User: The target is the regulatory protein Spx from Alphaproteobacteria, possibly just one domain of it.

Target sequence: MITVYGLKNCDTCRKAMKWLDEQGLRHQFIDVRKDGVEEADITRWIDAVGWETLLNKRGTTWRGLGDAVKESTNESTAAALMAAHPALIKRPVFEMNGRVVVGFRDEQRRLLEDG

Starting minibinder: GLTEKDVKEIFEDIEDMMDNIFDYFEDRVLKRLKKEAGFSEEELKEVRSIFDFILDLLVKLLMKMKKKALERVRNQ

Where is the site?

Reply: It spans Spx's Asn9 to Thr12 and Arg58 to Gly64, both running from loop into helix, plus the loop residues Leu7, Arg33 and Arg91. The binder meets it with helices 1 and 2. All structures and outcomes here are computed predictions, not measurements. Each variant is compared with the baseline, the best design so far.

User: Are E12R, E15R and L55M likely to strengthen binding?

Reply: No, they probably weaken it greatly, and no reliable pose emerges. Binder Glu12 loses its attraction to Spx Arg33, and arginines at 12 and 15 plausibly suit this positively charged site poorly.

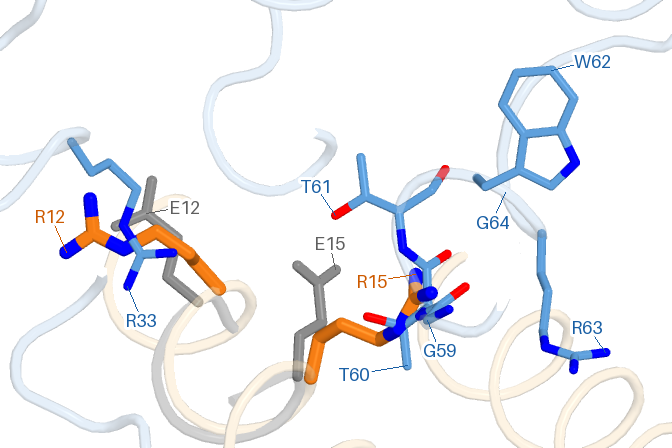
E12R and E15R overlaid on the baseline pose near Spx Arg33 and Thr60, with old side chains gray, new ones orange and target residues blue. Here and below, any dashes link polar atoms that lie close in one sampled model; the text counts only contacts that most of the models share.

User: Are D23E and L55M harmful or helpful?

Reply: Neither, apparently, so the baseline stays. The longer binder Glu23 reaches Spx Thr12 with a hydrogen bond and Arg91 with a salt bridge, while Met55 only grazes Spx Arg63, where leucine packed. Gain and loss may cancel.

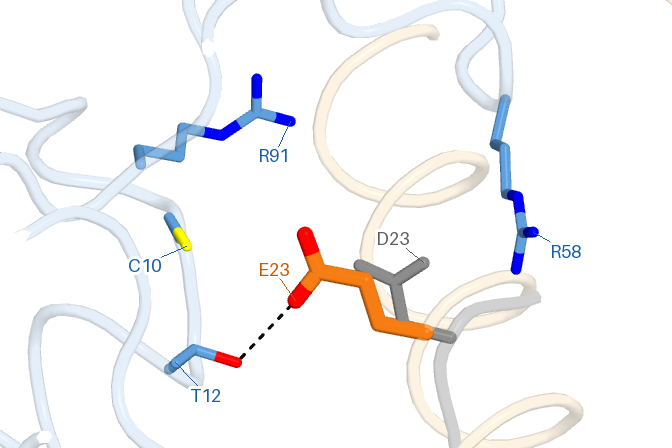
D23E with Spx Thr12 and Arg91.

User: Can D19N, N20Y and D52E be regarded as beneficial?

Reply: No, they are predicted to be very detrimental, leaving placement uncertain. In the baseline, binder Asp19 hydrogen-bonds to Spx Thr60 and pairs with Arg91, a salt bridge that neutral asparagine cannot make. Tyrosine may also crowd Spx Asn9 and Asp11, whose backbone binder Asn20 holds.

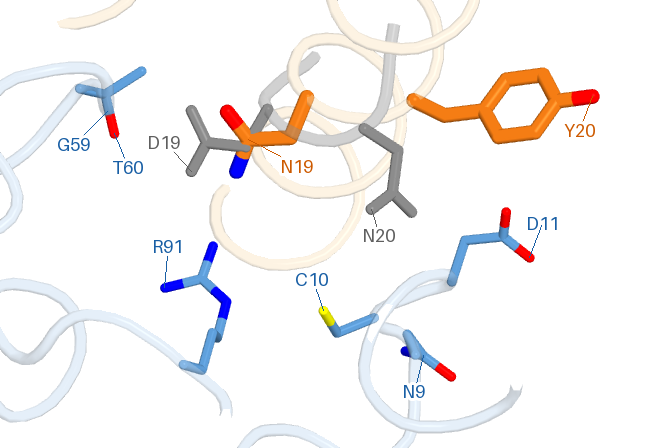
D19N and N20Y with Spx Asn9, Asp11, Thr60 and Arg91.

User: Is the N20R, R48D variant a tighter or looser binder?

Reply: Much looser, by prediction, despite new salt bridges from binder Arg20 to Spx Asp11 and binder Asp48 to Spx Arg58. Arg20 gives up asparagine's backbone hydrogen bonds and approaches the like-charged Spx Arg14, while binder Asp19 loses Spx Arg91. Those losses may outweigh the new pairs.

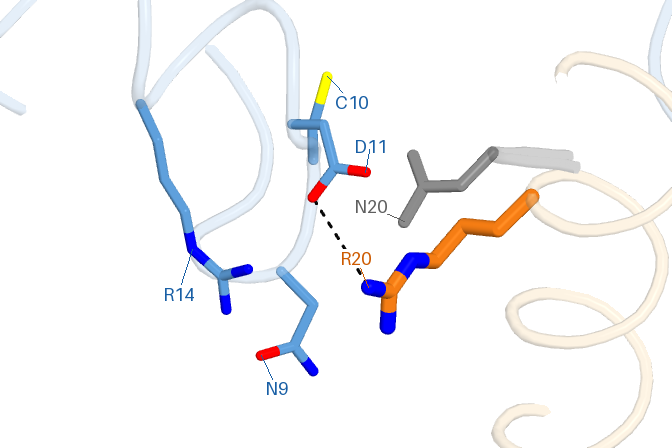
N20R with Spx Asn9, Asp11 and Arg14.

User: Are D16A and D52E likely to strengthen binding?

Reply: No, they probably weaken it sharply. Binder Glu52 keeps the salt bridge to Spx Arg63, so suspicion falls on Ala16. It still touches Spx Asn9 but lacks aspartate's hydrogen bond to it and salt bridge to Arg33.

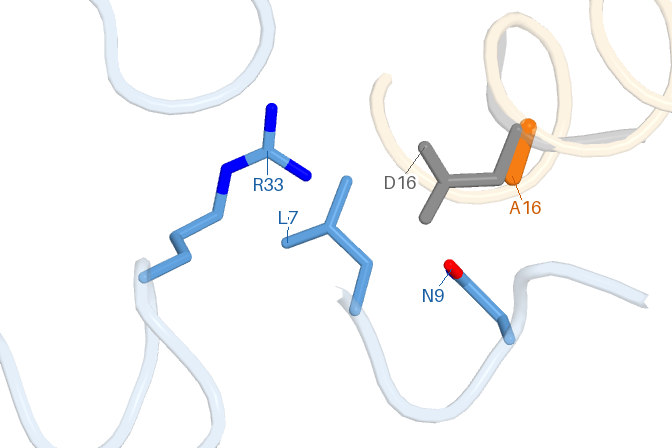
D16A with Spx Asn9 and Arg33.

User: Are D16N and D19L harmful or helpful?

Reply: Very harmful, apparently, and the model finds no convincing arrangement. Both swaps remove charges facing Spx Arg33 and Arg91, and leucine's side chain cannot hydrogen-bond to Spx Thr60.

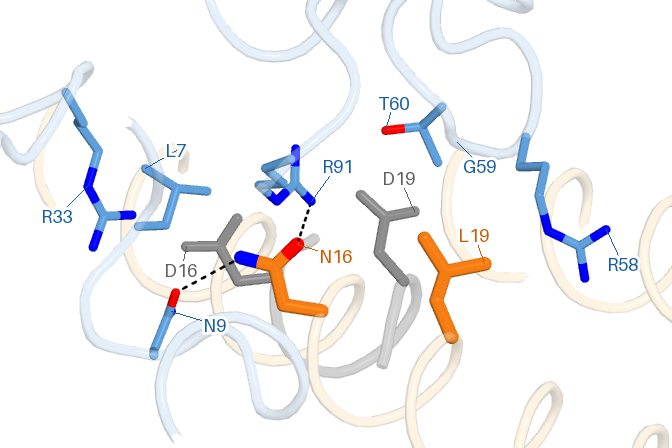
D16N and D19L with Spx Asn9, Arg33, Thr60 and Arg91.

User: Can D13E, F22L and D56H be considered beneficial?

Reply: No, they are predicted to be inconsequential and are not kept. Binder Glu13 loses the hydrogen bond to Spx Asn9, and His56 the salt bridge to Spx Arg63, while Leu22 newly rests against Spx Arg58. Either those polar contacts are dispensable or the packing compensates.

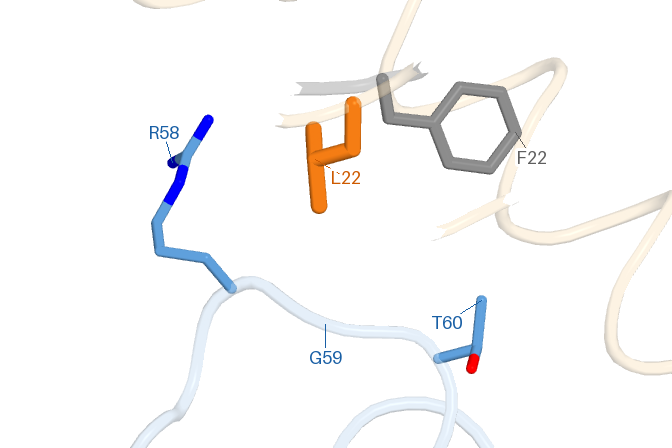
F22L with Spx Arg58, Gly59 and Thr60.

User: Does the E12W, E15D, R48L variant bind more tightly or loosely?

Reply: Far more loosely, in the model. Binder Trp12 spreads over Spx Leu7, Arg33 and their neighbours, Asp15 hydrogen-bonds to Spx Thr60 and Thr61, and Leu48 removes a repulsion with Spx Arg58. But the Arg33 salt bridge from position 12 goes, the binder shifts, and its Asp13 and Asp16 release Spx Asn9. The new contacts seem a poor trade.

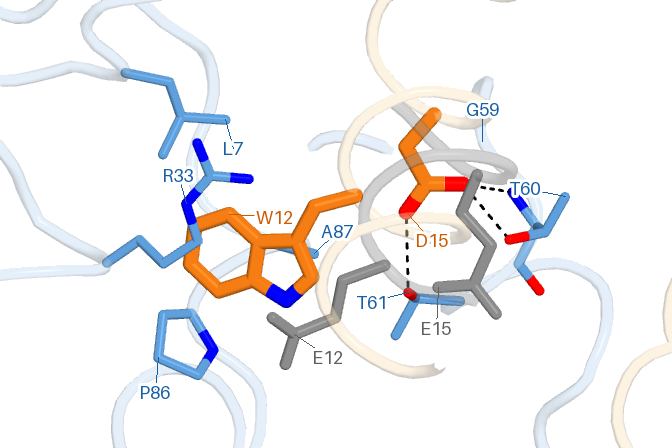
E12W and E15D with Spx Leu7, Arg33, Thr60 and Thr61.

User: Are N20L, L55R and D56N likely to strengthen binding?

Reply: No, they probably weaken it. Binder Leu20 cannot replace asparagine's hydrogen bonds. Arg55 bonds to the Spx Arg58 backbone but brings positive charge near Arg58 and Arg63, just as binder Asn56 trades its salt bridge with the latter for a hydrogen bond.

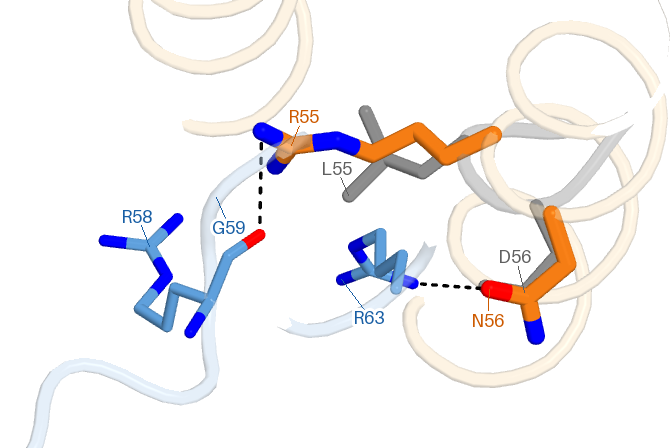
L55R and D56N with Spx Arg58 and Arg63.

User: Are N20L and D52Y harmful or helpful?

Reply: Very harmful, apparently. Binder Leu20 only brushes Spx Asn9 and Asp11, Tyr52 lies against Spx Arg63 without aspartate's salt bridge, and binder Glu26 loses its bridge to Spx Arg58. Packing seems a weak substitute for these polar links.

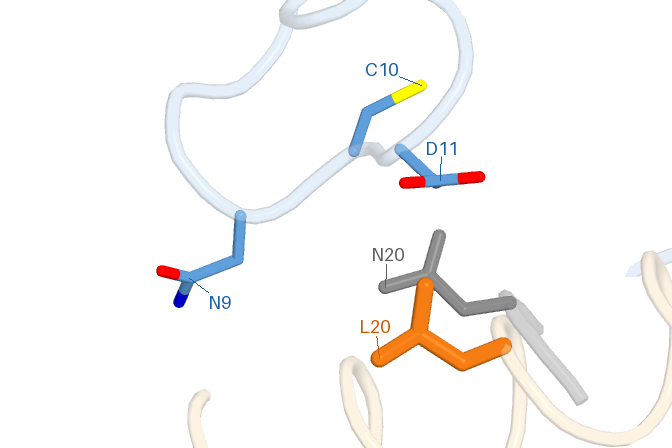
N20L with Spx Asn9, Cys10 and Asp11.

User: Can E12P, D23N and L55Y be regarded as beneficial?

Reply: No, they are expected to be detrimental. Binder Tyr55 adds a hydrogen bond to Spx Thr60, and position 23 stays out of steady contact. Pro12 still touches Spx Arg33 but has no charge to pair with it and may distort helix 1, perhaps explaining why binder Asp16 loses its hydrogen bond to Spx Asn9.

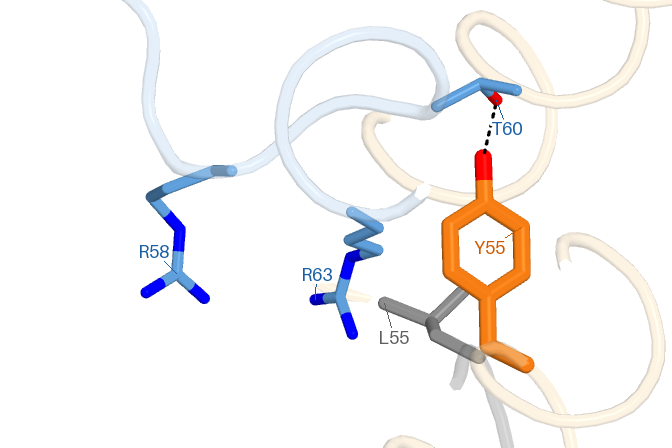
L55Y with Spx Thr60 and Arg63.

User: Is the D13E, E15Q, D19N variant tighter or looser?

Reply: Much looser, by prediction, with no dependable pose. D13E already appears in a neutral variant, so the charges removed from binder positions 15 and 19 are likelier causes, especially Asp19, the partner of Spx Arg91.

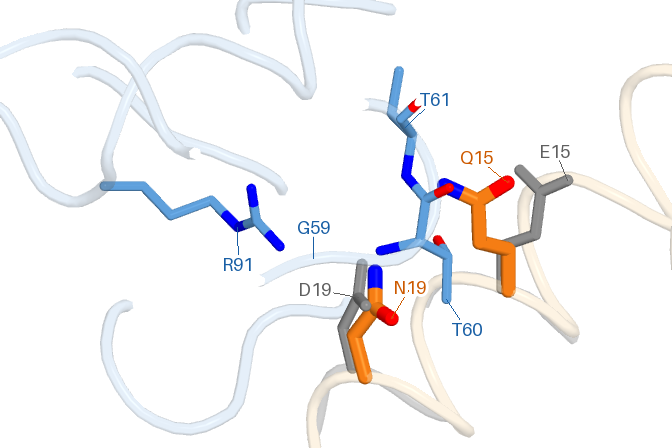
D19N and E15Q overlaid on the baseline pose near Spx Thr60 and Arg91.

User: Are M18L, D19T and L55V likely to strengthen binding?

Reply: No, they probably weaken it greatly, and placement is again uncertain. Binder Thr19 can hydrogen-bond but offers Spx Arg91 no charge. The shorter Leu18 and Val55 may also reach Spx Thr60 and Arg63 less well.

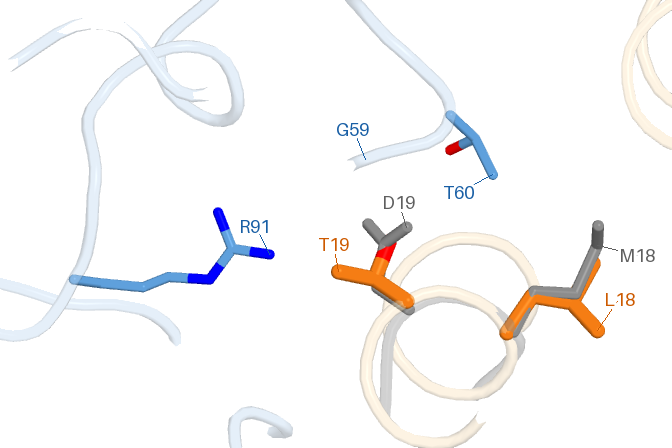
D19T and M18L with Spx Thr60 and Arg91.

User: Are R48E and L55D harmful or helpful?

Reply: Very harmful, apparently. Binder Glu48 removes the repulsion with Spx Arg58, and Asp55 replaces packing on Spx Arg63 with a salt bridge. Yet binder Asp19 loses its hold on Spx Thr60, which may matter more than matching additional charges.

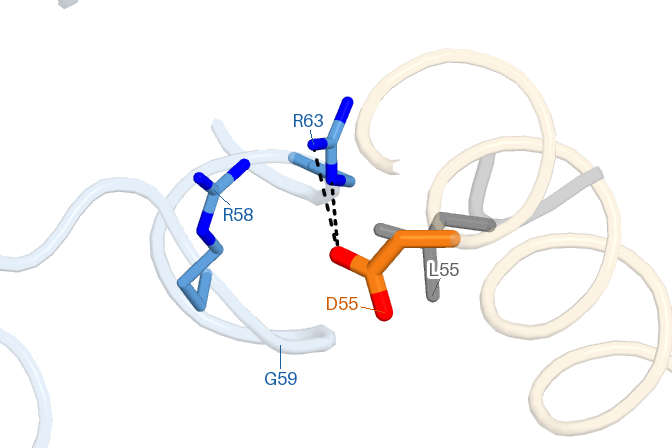
L55D with Spx Arg58 and Arg63.

User: Can D13N, K35H and F51M be considered beneficial?

Reply: Yes, they are predicted to be beneficial, and all three enter the baseline. Binder Asn13 keeps aspartate's hydrogen bond to Spx Asn9, so that bond needs no charge. Positions 35 and 51 make no lasting target contact before or after. The contacts don't explain the gain.

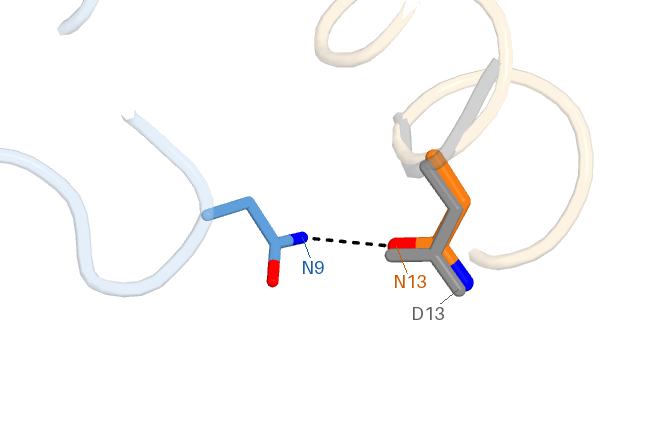
D13N with Spx Asn9.

User: Against that baseline, is the D52A, L55R variant tighter or looser?

Reply: Looser, in the model. Binder Ala52 forfeits aspartate's salt bridges, which in this baseline reach both Spx Arg58 and Arg63. Arg55 bonds to the Spx Arg58 backbone but again sets like charge beside Arg63, plausibly compounding the loss.

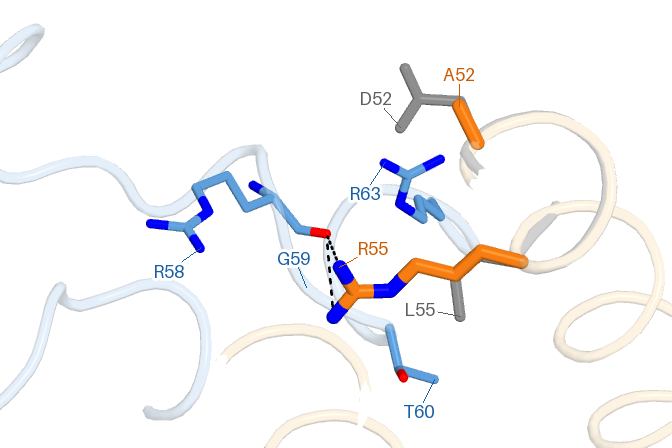
L55R and D52A with Spx Arg58 and Arg63.

User: Are N20E, D27P and L55A likely to strengthen binding?

Reply: No, they probably weaken it. Binder Glu20 keeps the backbone bond to Spx Asp11 but loses the one to Asn9, which binder Asn13 and Asp16 also release. Pro27 drops a salt bridge to Spx Arg105 and may strain the helix, while Ala55 still touches Spx Arg63.

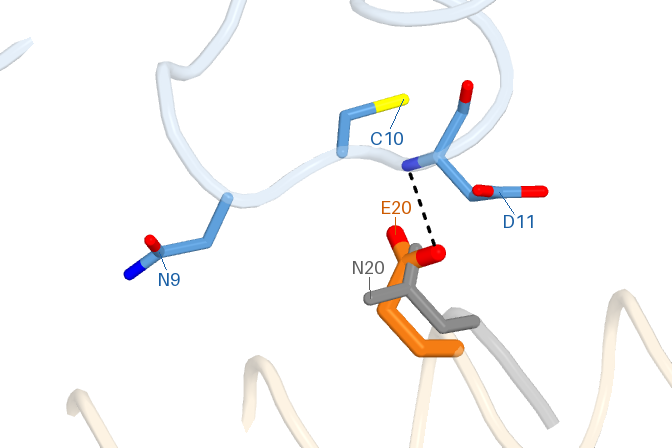
N20E with Spx Asn9, Cys10 and Asp11.

User: Are E12D, M18K and M63F harmful or helpful?

Reply: Very harmful, apparently. Binder Asp12 still pairs with Spx Arg33, though no longer with Lys34. Lys18 trades packing on Spx Thr60 for a bond to the Arg58 backbone, and the bulkier binder Phe63 extends from Spx Gly64 onto Thr60 and Arg63. The binder moves and its Asp19 leaves Spx Thr60, a plausible source of the loss.

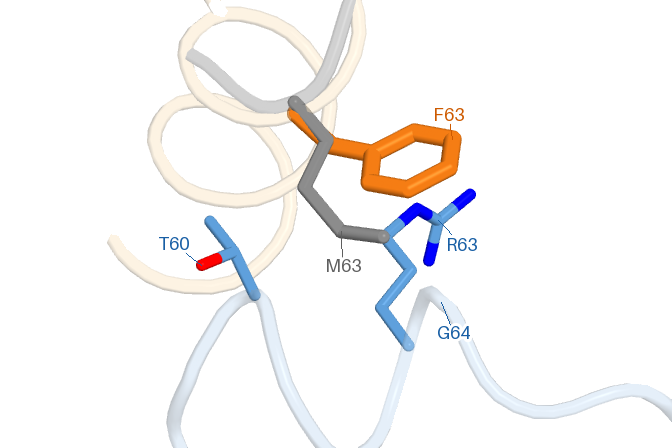
M63F with Spx Thr60, Arg63 and Gly64, the old binder overlaid on the new pose.

User: Can F22Y and L55M be regarded as beneficial?

Reply: Yes, they are predicted to be beneficial, and both are kept. Binder Tyr22 packs against Spx Arg58, where phenylalanine had no steady contact, and aromatic rings generally pair well with arginine. Met55 maintains packing on Spx Arg63, which gains a hydrogen bond from the binder's Asp52 backbone. L55M also appears in a neutral variant, hinting at Tyr22, but neither swap is isolated.

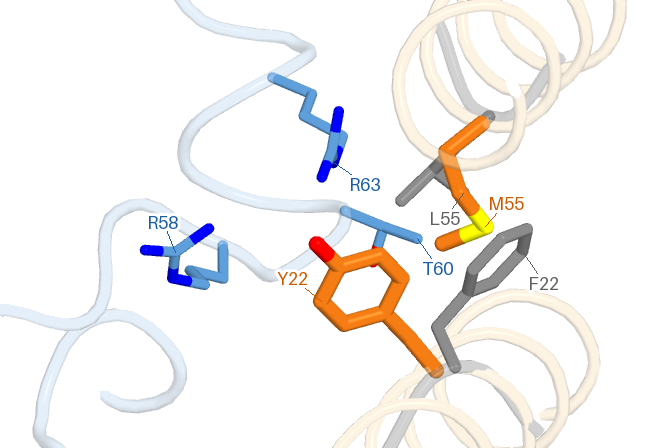
F22Y and L55M with Spx Arg58, Thr60 and Arg63.

User: Which design is best overall?

Reply: This last one, carrying D13N, F22Y, K35H, F51M and L55M. It is predicted to bind better than the start, with a confidently modelled interface.

Final sequence: GLTEKDVKEIFENIEDMMDNIYDYFEDRVLKRLKHEAGFSEEELKEVRSIMDFIMDLLVKLLMKMKKKALERVRNQ

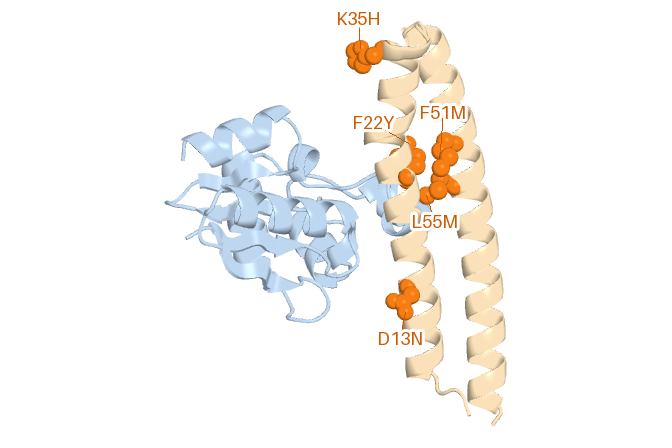
The final complex, with Spx pale blue, the binder pale orange and side chains that differ from the start as orange spheres.

User: What does this target want from a binder?

Reply: The predictions favor a precisely placed polar face on helix 1, though grouped swaps make each position's role an inference. Binder Asp19 serves Spx Thr60 and Arg91, Glu12 and Asp16 pair with Spx Arg33, and Asn20 holds the backbone of Spx Asn9 and Asp11. Every variant altering one of these fares worse. Neutral asparagine suffices at binder position 13.

Around Spx Arg58 and Arg63, they favor acids at binder positions 26 and 52 alongside uncharged packing from Tyr22 and Met55. Binder Met18, Val59 and Met63 cover Spx Thr60, Arg63 and Gly64.

They disfavor neutralizing binder Asp16 or Asp19, replacing Asn20, putting charge at 55, and adding bulk or salt bridges at the expense of the hydrogen bonds to Spx Asn9 and Thr60.